User: The target is an antitoxin Xre/MbcA/ParS-like toxin-binding domain-containing protein, perhaps only one domain of it. The binder is an antibody Fv, with a heavy chain (HC) and a light chain (LC). Each chain is numbered sequentially from its first residue.
Target sequence: MKPSPFSTVPEMDALEFGYGPSFNARKVAEWMELDKKEVSRISAVAPASVRYDDHIPRAVRDRLEEIGSIANLVAQVFNGDVGKTALWFRASNPMLGDVSPRDMVRLGRHEKLRKSIRSAMASKVQLQTAP
Starting binder, HC then LC: VH: EVQLQQSGPELVKPGASVKVSCKASGYTFTGYVMYWVKQSHGKSLEWIGYINPDDGETSYNQKFKGKATLTVDKSSSTAFMHLNSLTSEDSAVYYCARSEIFGLPAAYYWGQGTSVTVSS VL: DIVLTQSPASLAVSLGQRATISCKASQSYNGDGARLLNWYQQKPGQPPKLLIYAASYRGSAIPARFSGSGSGTDFTLNIHPVQEEDAATYYCQQTRNTVVTFGGGTKLEIK

A model of the two together, with the target as the first chain:
Amino acid sequence: MKPSPFSTVPEMDALEFGYGPSFNARKVAEWMELDKKEVSRISAVAPASVRYDDHIPRAVRDRLEEIGSIANLVAQVFNGDVGKTALWFRASNPMLGDVSPRDMVRLGRHEKLRKSIRSAMASKVQLQTAP
Amino acid sequence: EVQLQQSGPELVKPGASVKVSCKASGYTFTGYVMYWVKQSHGKSLEWIGYINPDDGETSYNQKFKGKATLTVDKSSSTAFMHLNSLTSEDSAVYYCARSEIFGLPAAYYWGQGTSVTVSS
Amino acid sequence: DIVLTQSPASLAVSLGQRATISCKASQSYNGDGARLLNWYQQKPGQPPKLLIYAASYRGSAIPARFSGSGSGTDFTLNIHPVQEEDAATYYCQQTRNTVVTFGGGTKLEIK
């Protein structure tokens, strides 16, 4: 059985988004290639309210933290390989109905994406066999 | 480990149907898409379609719509491909295949192939 | 639809030398999705084996002598140094749309 089969928090910040006071919301949005209109939509805030500085709305920060957590979880599956993680988010995925994970985020479906990731992790015998 | 065991060779007459099976083991069957691929003798590979075994949703290459039907049986961890109205052009080796990680569209695990020969 | 053209159709390479196989897509893709170009090896009587996915990533347990490169419409598989067990047919495959397309194959022989 898996040591932590259903963790919703990654063990490492492989993508270097930061934690707590050091969390870099802008880096998450840029890594996911989300423009301010998309961030507005997925955070349910007005477009003019989208900002990533000390005045970041709580809804924007919380949503980008959730998205960054999902990305780091996938990076953990790929043993910290940033390139494979980025590719996985950009590629159409048949298990997601032929949309990419990034497009699921753009459509505001990050929780459905997290559930799909959790299910895939739970159903997998430990991925890290040697090498 | 991960294995895809296909049913044995089929020798059939034109106009008949055939059902090829692909039994999966060594992984959680419903967590990965199953692809089906055709290879005629001495020719390249052709994608037929895929099936999501969790919900049964399929996607077909347009060339194979009406020719191939993909299904799964979750309780036996088995995928099936049904070919109807066989002609000599359907003679080929047919493979099932699965991706390695998170459904990335690259087929890492392959069945051994099932030879289908359509002859009078 | 995208056609993948492989070249050469066959080649013979001396043991220890470099084999270079080309795959050319009929259309460039500049959209915001990823082009996934994969390479497979197939020996007679065996299923295909994934070598390279997404142009340049080696599949699990694939030796470093296999490398892939390229972007846009032009992709290359390199095998160096070529070993006897590398005699096979090599196929490229793209996955950019809902339909998967394979190249026609390149047969590698060892001189």
What does the site look like?

Model: It combines a greasy helical surface with a more polar loop. V77, F78, W88, I117, A120 and M121 supply most of the grease, and the loop from A91 to D98 runs alongside, with P94 and M95 exposed. Charge sits around this: K84, R90 and R102 are positive, D98 negative. Every structure and outcome we discuss is computed, not measured: a structure prediction model scores each interface, and the scores are compared. Whether any of these designs really binds is unknown.

User: Starting from that binder as the baseline, does HC V33T/Y50W with LC D32F/Y53W weaken or strengthen the predicted grip?

Model: In the baseline, HC V33 in CDR-H1 rests against P94 and M95, while HC Y50 in CDR-H2 touches P94 and hydrogen-bonds to D98. LC D32 in CDR-L1 pairs its charge with R106, and LC Y53, a framework residue, hydrogen-bonds to K84. The mutant is predicted to weaken the grip, by a large margin, so the baseline stays. The model can't place this mutant with confidence, so there are no new contacts to read. Perhaps the two tryptophans, bulkier than tyrosine and without its hydroxyl, are poor replacements, but four changes at once hide which one matters.

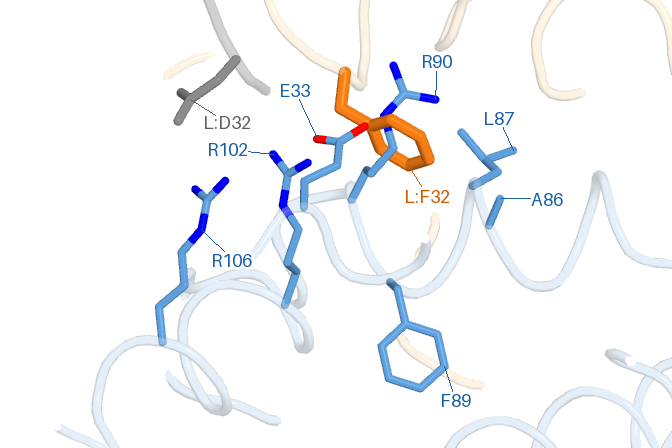
LC D32F laid onto the earlier pose, with the old side chain gray, the new one orange and target residues blue, including R90, R102 and R106. Each close-up shows one of several predicted models, with close polar atoms joined by dashes; some don't hold up in repeat predictions, and the text doesn't count them.

User: Any predicted binding penalty from HC L104A/P105I with LC A34T/A54E?

Model: HC L104, in CDR-H3, covers W88, and its neighbor P105 only grazes S92. LC A34 touches R90, and LC A54 sits at the edge of L87. Yes, a penalty, and a large one in the prediction; the baseline is unchanged. Again the pose is too uncertain to describe. Alanine is much smaller than leucine, so A104 probably leaves W88 poorly covered, though the other three changes may contribute.

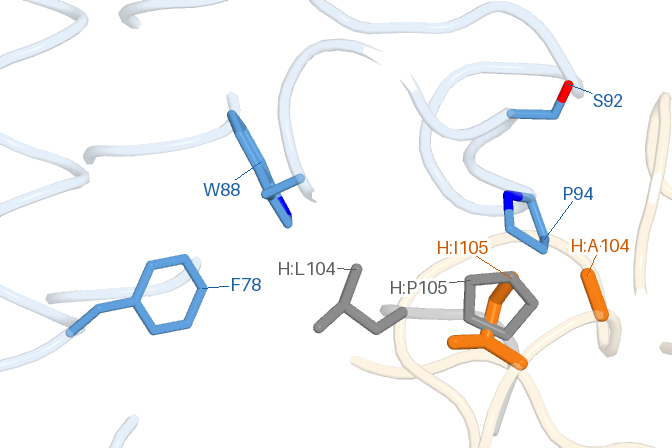
HC P105I and L104A laid onto the earlier pose, near target residues F78, W88, S92 and P94.

User: Rate HC P105F with LC L36Y as a modification to the predicted binding.

Model: P105 has only that light touch on S92. LC L36, in CDR-L1, packs against L87 and A91. The rating is harmful, most likely: the mutant is predicted to be plainly worse, and the baseline stands. No reliable pose comes with it. One possible reason is that tyrosine brings extra size and a polar hydroxyl to a spot where leucine meets greasy neighbors, but P105F could equally be responsible.

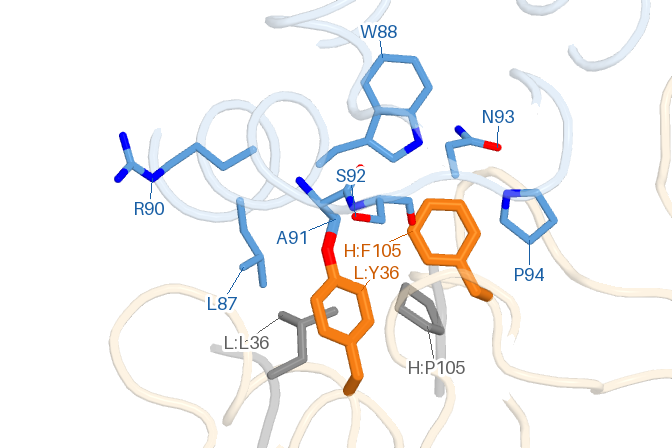
HC P105F and LC L36Y, with target residues L87, W88, A91, S92 and P94 among those drawn.

User: Would HC Y50V/F102Y help or hurt the modelled interaction?

Model: Y50 is the residue that touches P94 and hydrogen-bonds to D98. F102, in CDR-H3, is buried among V77, F78, W88, I117, A120 and M121, and its backbone hydrogen-bonds to W88 and N93. The prediction is hurt, badly, and the baseline is kept. The mutant's pose isn't trustworthy enough to list contacts. A likely reason is polarity at both ends: V50 cannot hydrogen-bond to D98, and Y102 carries a hydroxyl into a mostly greasy pocket. The pair can't be separated.

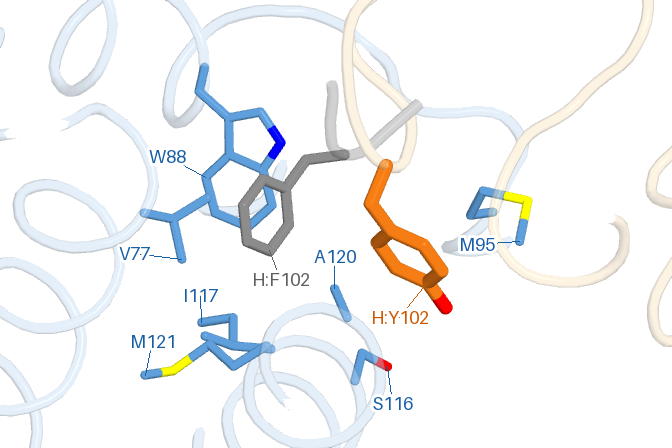
HC F102Y beside target residues V77, W88, I117, A120 and M121.

User: Does HC V33M with LC Y57H weaken or strengthen the predicted grip?

Model: V33 sits on P94 and M95, and LC Y57, in CDR-L2, lies against K84. The mutant is predicted to weaken the grip by a large margin, so it is dropped. It has no dependable pose either. Methionine is longer than valine and may not fit the same space against the loop; that is only a guess, since Y57H changes with it.

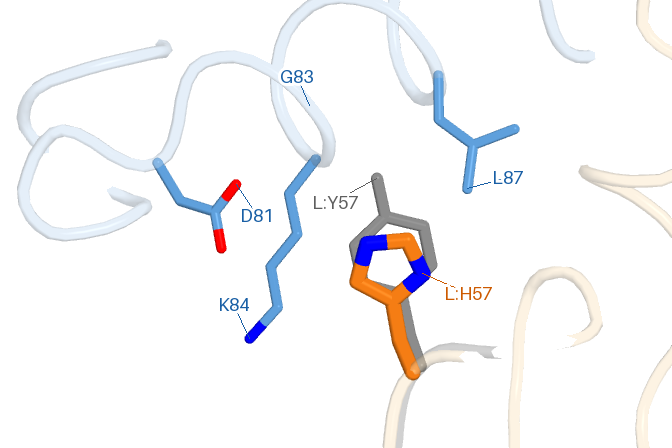
LC Y57H laid onto the earlier pose, near target residues D81, G83, K84 and L87.

User: Any predicted binding penalty from HC G31S/Y32F/E57R/I101F?

Model: In CDR-H1, G31 and Y32 make only slight contact with M95, and Y32 also grazes K124. E57 in CDR-H2 has no steady contact, and I101 in CDR-H3 packs on F78. No penalty; it's a predicted bonus, and this mutant becomes the baseline. F101 now spreads over V77, F78, W88 and A120, while R57 forms a salt bridge with D98. F102 shifts, gaining M95 and S116 but giving up V77, F78 and M121. The larger aromatic ring and the new charge pairing plausibly both help, though nothing here isolates either.

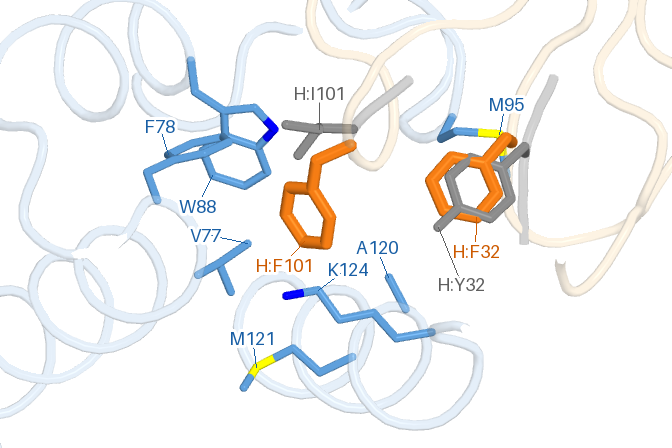
HC I101F and Y32F, with target residues V77, F78, W88, M95 and A120 among those drawn.

User: From the new baseline, rate HC F101M/G103Y for predicted binding.

Model: F101 has the contacts just described, and G103 brushes S92, N93, P94 and M95. Neutral, most likely: the mutant scores about the same and isn't carried forward. The whole pose shifts. M101 reaches W88, M95, L96, S116, I117 and A120, with a backbone hydrogen bond to W88, while Y103 finds no steady partner and R57 loses its salt bridge with D98. Methionine is also large and greasy, which may be why the pocket tolerates it.

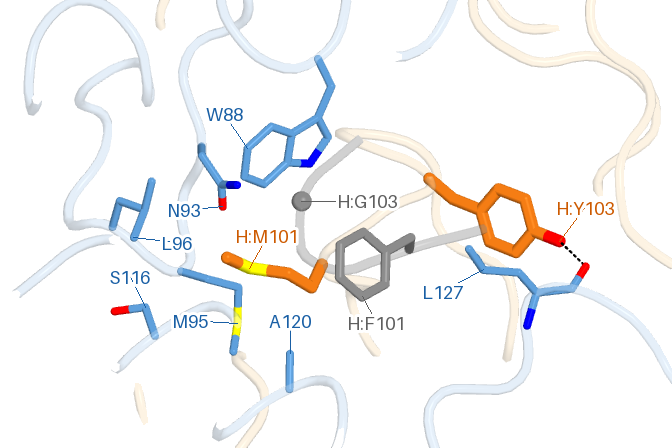
HC F101M and G103Y, with target residues W88, M95, L96, S116 and A120 among those drawn.

User: Would HC E100D/L104F help or hurt the modelled interaction?

Model: E100 has no steady contact, and L104 now packs on F78 and W88. Help, according to the prediction, and the mutant becomes the baseline. F104 covers K84, L87 and W88, and D100 comes loosely near V125, Q126 and L127. F101 gains backbone hydrogen bonds to W88 and N93. The broader aromatic side chain at 104 is the likelier contributor, but E100D comes with it, so the credit stays shared.

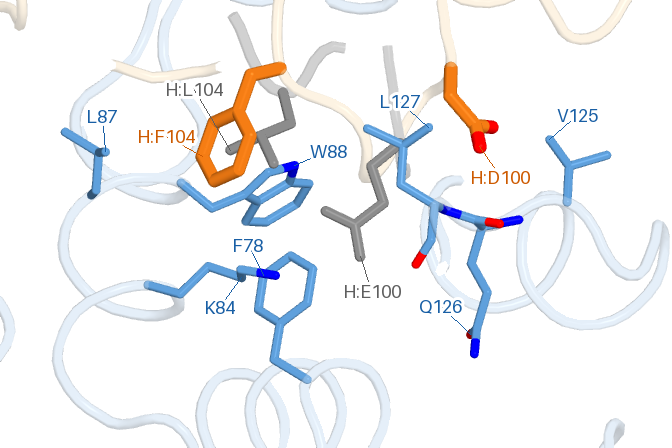
HC L104F and E100D, with target residues K84, L87, W88 and Q126 among those drawn.

User: Does HC F32M/G103V weaken or strengthen the predicted grip?

Model: In this baseline F32 packs on V125, and G103 barely reaches L127. Neither: the predicted grip is essentially unchanged, and the baseline stays. M32 makes only light contact with M95 and S123, V103 has no steady contact, and F104 trades K84 and L87 for N93. Both 32 and 103 seem to sit at the margin here, so a modest change in greasy bulk may count for little.

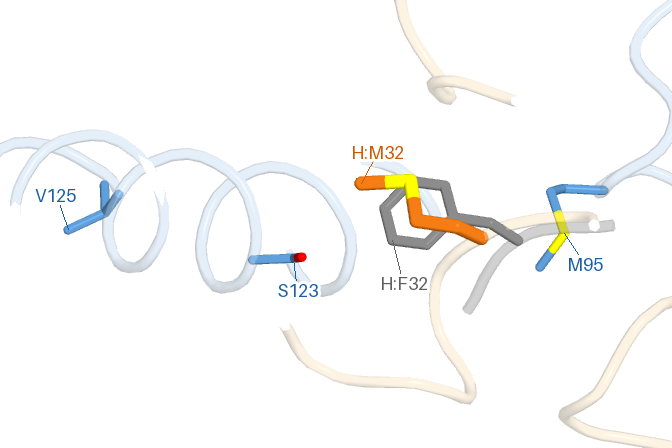
HC F32M near target residues M95, S123 and V125.

User: Any predicted binding penalty from HC Y50R/S99I?

Model: Y50 still packs on P94 and hydrogen-bonds to D98, while S99 in CDR-H3 has no steady contact. None; the prediction shows a bonus, and the mutant becomes the baseline. R50 keeps P94 and forms a salt bridge with D98, and I99 just reaches P94. Elsewhere F32 gains A120 and S123, and P105 gains P94, while LC D32 loses a salt bridge with R102. Opposite charges at R50 and D98 offer a sensible reason, although S99I isn't ruled out as a contributor.

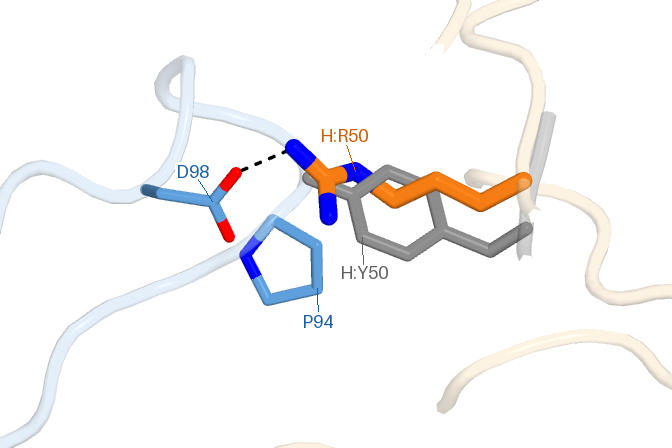
HC Y50R beside target residues P94 and D98.

User: Rate HC N52F/F101Y for predicted binding.

Model: N52, in CDR-H2, packs on M95. F101 lies among W88, N93, M95, L96, S116, I117 and A120, with backbone hydrogen bonds to W88 and N93. Harmful, most likely: it is predicted to be plainly worse, so the baseline holds. F52 moves to P94. Y101 keeps both backbone hydrogen bonds and adds one to S116, but loses its packing on N93 and L96. The extra hydroxyl may cost more in this greasy setting than its new bond returns, though N52F could also be to blame.

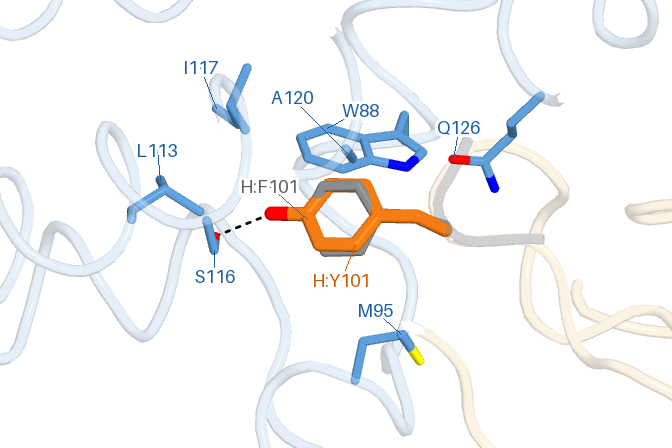
HC F101Y, with target residues W88, M95, S116, I117 and A120 among those drawn.

User: Would HC S31I with LC D32L help or hurt the modelled interaction?

Model: S31 now hydrogen-bonds to S119, and LC D32 packs on R90. Neither, really: the prediction is about level, and the mutant is set aside. I31 only skims M95, S119, A120 and S123, and F32 loses A120 and S123. L32 gains grease, packing on A86, L87 and R90. That gain may offset the losses on the heavy chain, and it suggests that an acid at LC 32 isn't strictly required.

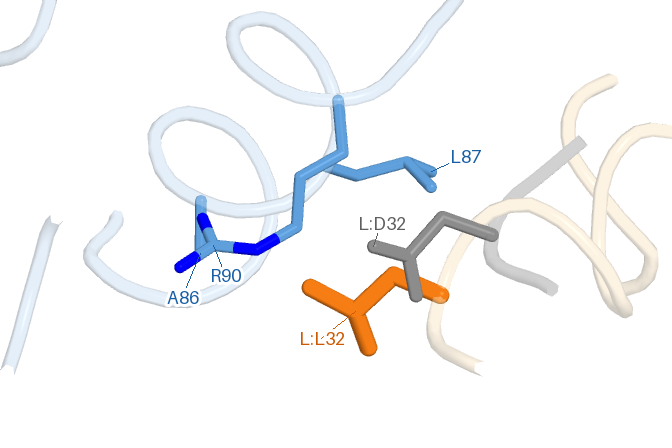
LC D32L beside target residues A86, L87 and R90.

User: Does HC S31K with LC Y57L weaken or strengthen the predicted grip?

Model: S31 has its hydrogen bond to S119, and LC Y57 packs on K84. The mutant is predicted to weaken the grip, plainly, and the baseline stays. Yet K31 still hydrogen-bonds to S119 and L57 still packs on K84. LC D32 even regains its salt bridge with R102, while F32 loses A120 and N52 loses M95. The direct contacts don't really explain the drop.

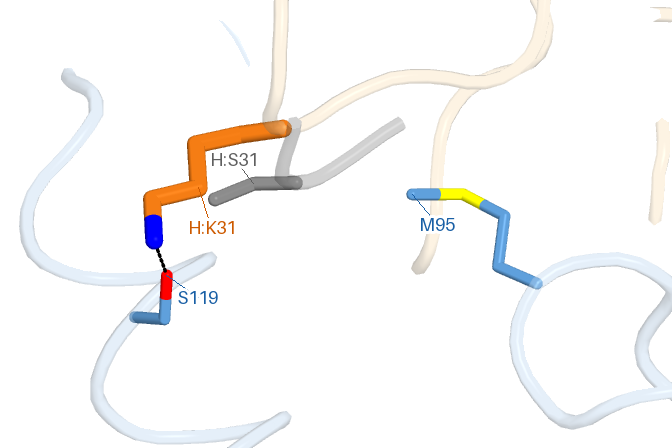
HC S31K beside target residues M95 and S119.

User: Any predicted binding penalty from HC Y27L with LC Y57N?

Model: Y27, in CDR-H1, only grazes S123, and LC Y57 lies on K84. None, and no bonus either: the mutant is predicted to be about equal, so the baseline remains. The pose shifts, with L27 packing on Q126 and N57 barely meeting L87. F32 loses A120 and S123, and F102 loses I117, while LC A54 gains L87. The gains and losses may roughly cancel; at least in this pairing, losing Y57's contact with K84 isn't costly.

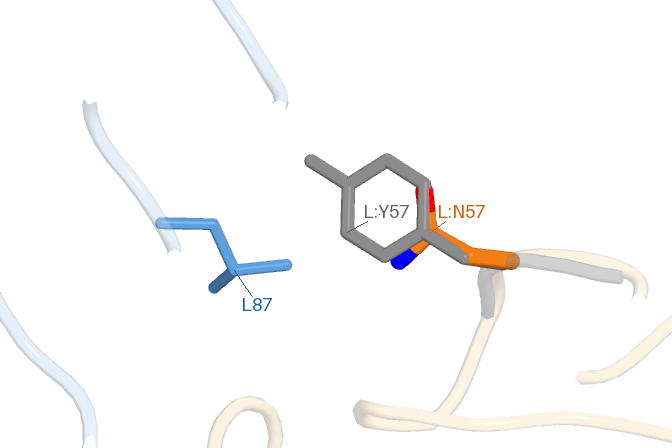
LC Y57N, with the old binder laid onto the new pose, near target residue L87.

User: Rate LC Y29L/G31Y for predicted binding.

Model: Both residues are in CDR-L1, and neither has a steady contact in the baseline. Beneficial, most likely: the prediction is plainly better, and the mutant becomes the baseline. L29 still touches nothing steadily, but Y31 packs on R90, A91 and S92. LC D32 regains its salt bridge with R102, LC Y53 packs on K84, and LC T98 hydrogen-bonds to D98; LC L36 loses A91. A large aromatic side chain filling space that glycine leaves empty is a plausible reason, though Y29L might help indirectly.

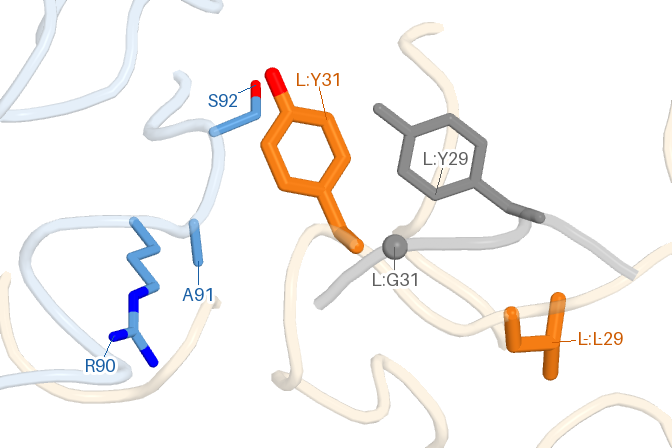
LC G31Y and Y29L, with the old binder laid onto the new pose, near target residues R90, A91 and S92.

User: Would HC S31D/V33I/F104S with LC D32R help or hurt the modelled interaction?

Model: S31 holds S119, V33 packs on P94 and M95, and F104 covers K84, L87, W88 and A91. LC D32 pairs with R102 and packs on R90. Hurt, and badly, in the prediction, so the baseline stays. D31 hydrogen-bonds to S119 and S123, and I33 keeps both of V33's contacts. S104 barely reaches L87 and A91, while R32 finds D103 but sits near R102 and R106. Lost grease at 104 and repulsion between like charges at LC 32 are the likely problems, with their shares unknown.

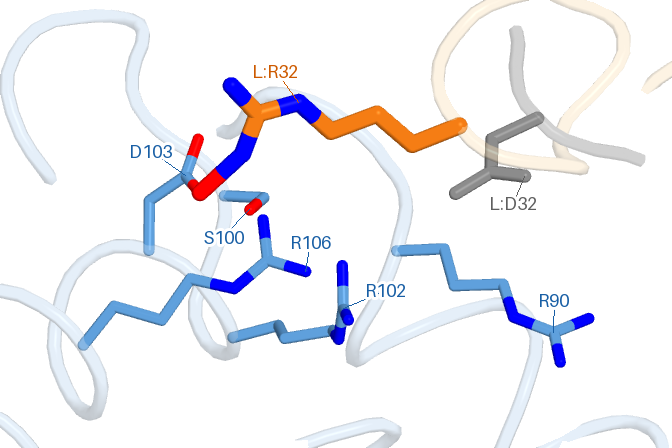
LC D32R, with target residues R90, R102, D103 and R106 among those drawn.

User: Which design stands as the overall best, and how does it compare with the start?

Model: The mutant with LC Y29L/G31Y is the overall best, and it is predicted to be far better than the starting binder. It carries HC G31S/Y32F/Y50R/E57R/S99I/E100D/I101F/L104F and LC Y29L/G31Y, and its modelled interface is confident.
Final binder, HC then LC: VH: EVQLQQSGPELVKPGASVKVSCKASGYTFTSFVMYWVKQSHGKSLEWIGRINPDDGRTSYNQKFKGKATLTVDKSSSTAFMHLNSLTSEDSAVYYCARIDFFGFPAAYYWGQGTSVTVSS VL: DIVLTQSPASLAVSLGQRATISCKASQSLNYDGARLLNWYQQKPGQPPKLLIYAASYRGSAIPARFSGSGSGTDFTLNIHPVQEEDAATYYCQQTRNTVVTFGGGTKLEIK

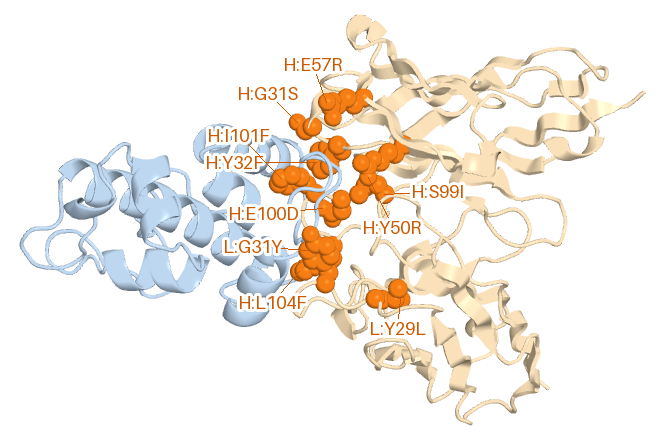
The whole final complex, with the target pale blue, the binder pale orange and the side chains that differ from the start shown as orange spheres.

User: So what does this target want from a binder?

Model: Above all, the predictions favor greasy bulk from CDR-H3. F101, F102 and F104 cover the patch around W88, from F78 and L87 across to I117 and A120. At 104, phenylalanine appears in a gain, while alanine and serine appear in large losses. At 101, methionine is tolerated, but tyrosine comes with a loss. F102Y also falls in a losing mutant, so hydroxyls in this pocket look risky.

Beside the loop, HC 50 favors a side chain that can reach P94 and pair with D98. Arginine suits both, whereas tryptophan and valine appear only in mutants that do far worse. HC V33 is best left alone, since threonine, methionine and isoleucine all sit in badly losing combinations, though none is tested by itself. At HC 31, small, uncharged serine is the safest choice: isoleucine is neutral in its pairing, while lysine and aspartate come with losses.

On the light chain, Y31 is favored against R90, A91 and S92. D32 suits the nearby arginines; leucine is tolerated there, but arginine invites repulsion. Y53 is worth keeping for K84, while Y57 looks less critical, because asparagine there is neutral alongside Y27L. Since every mutant here combines changes, these remain leanings of a model, best checked with single changes and then by experiment.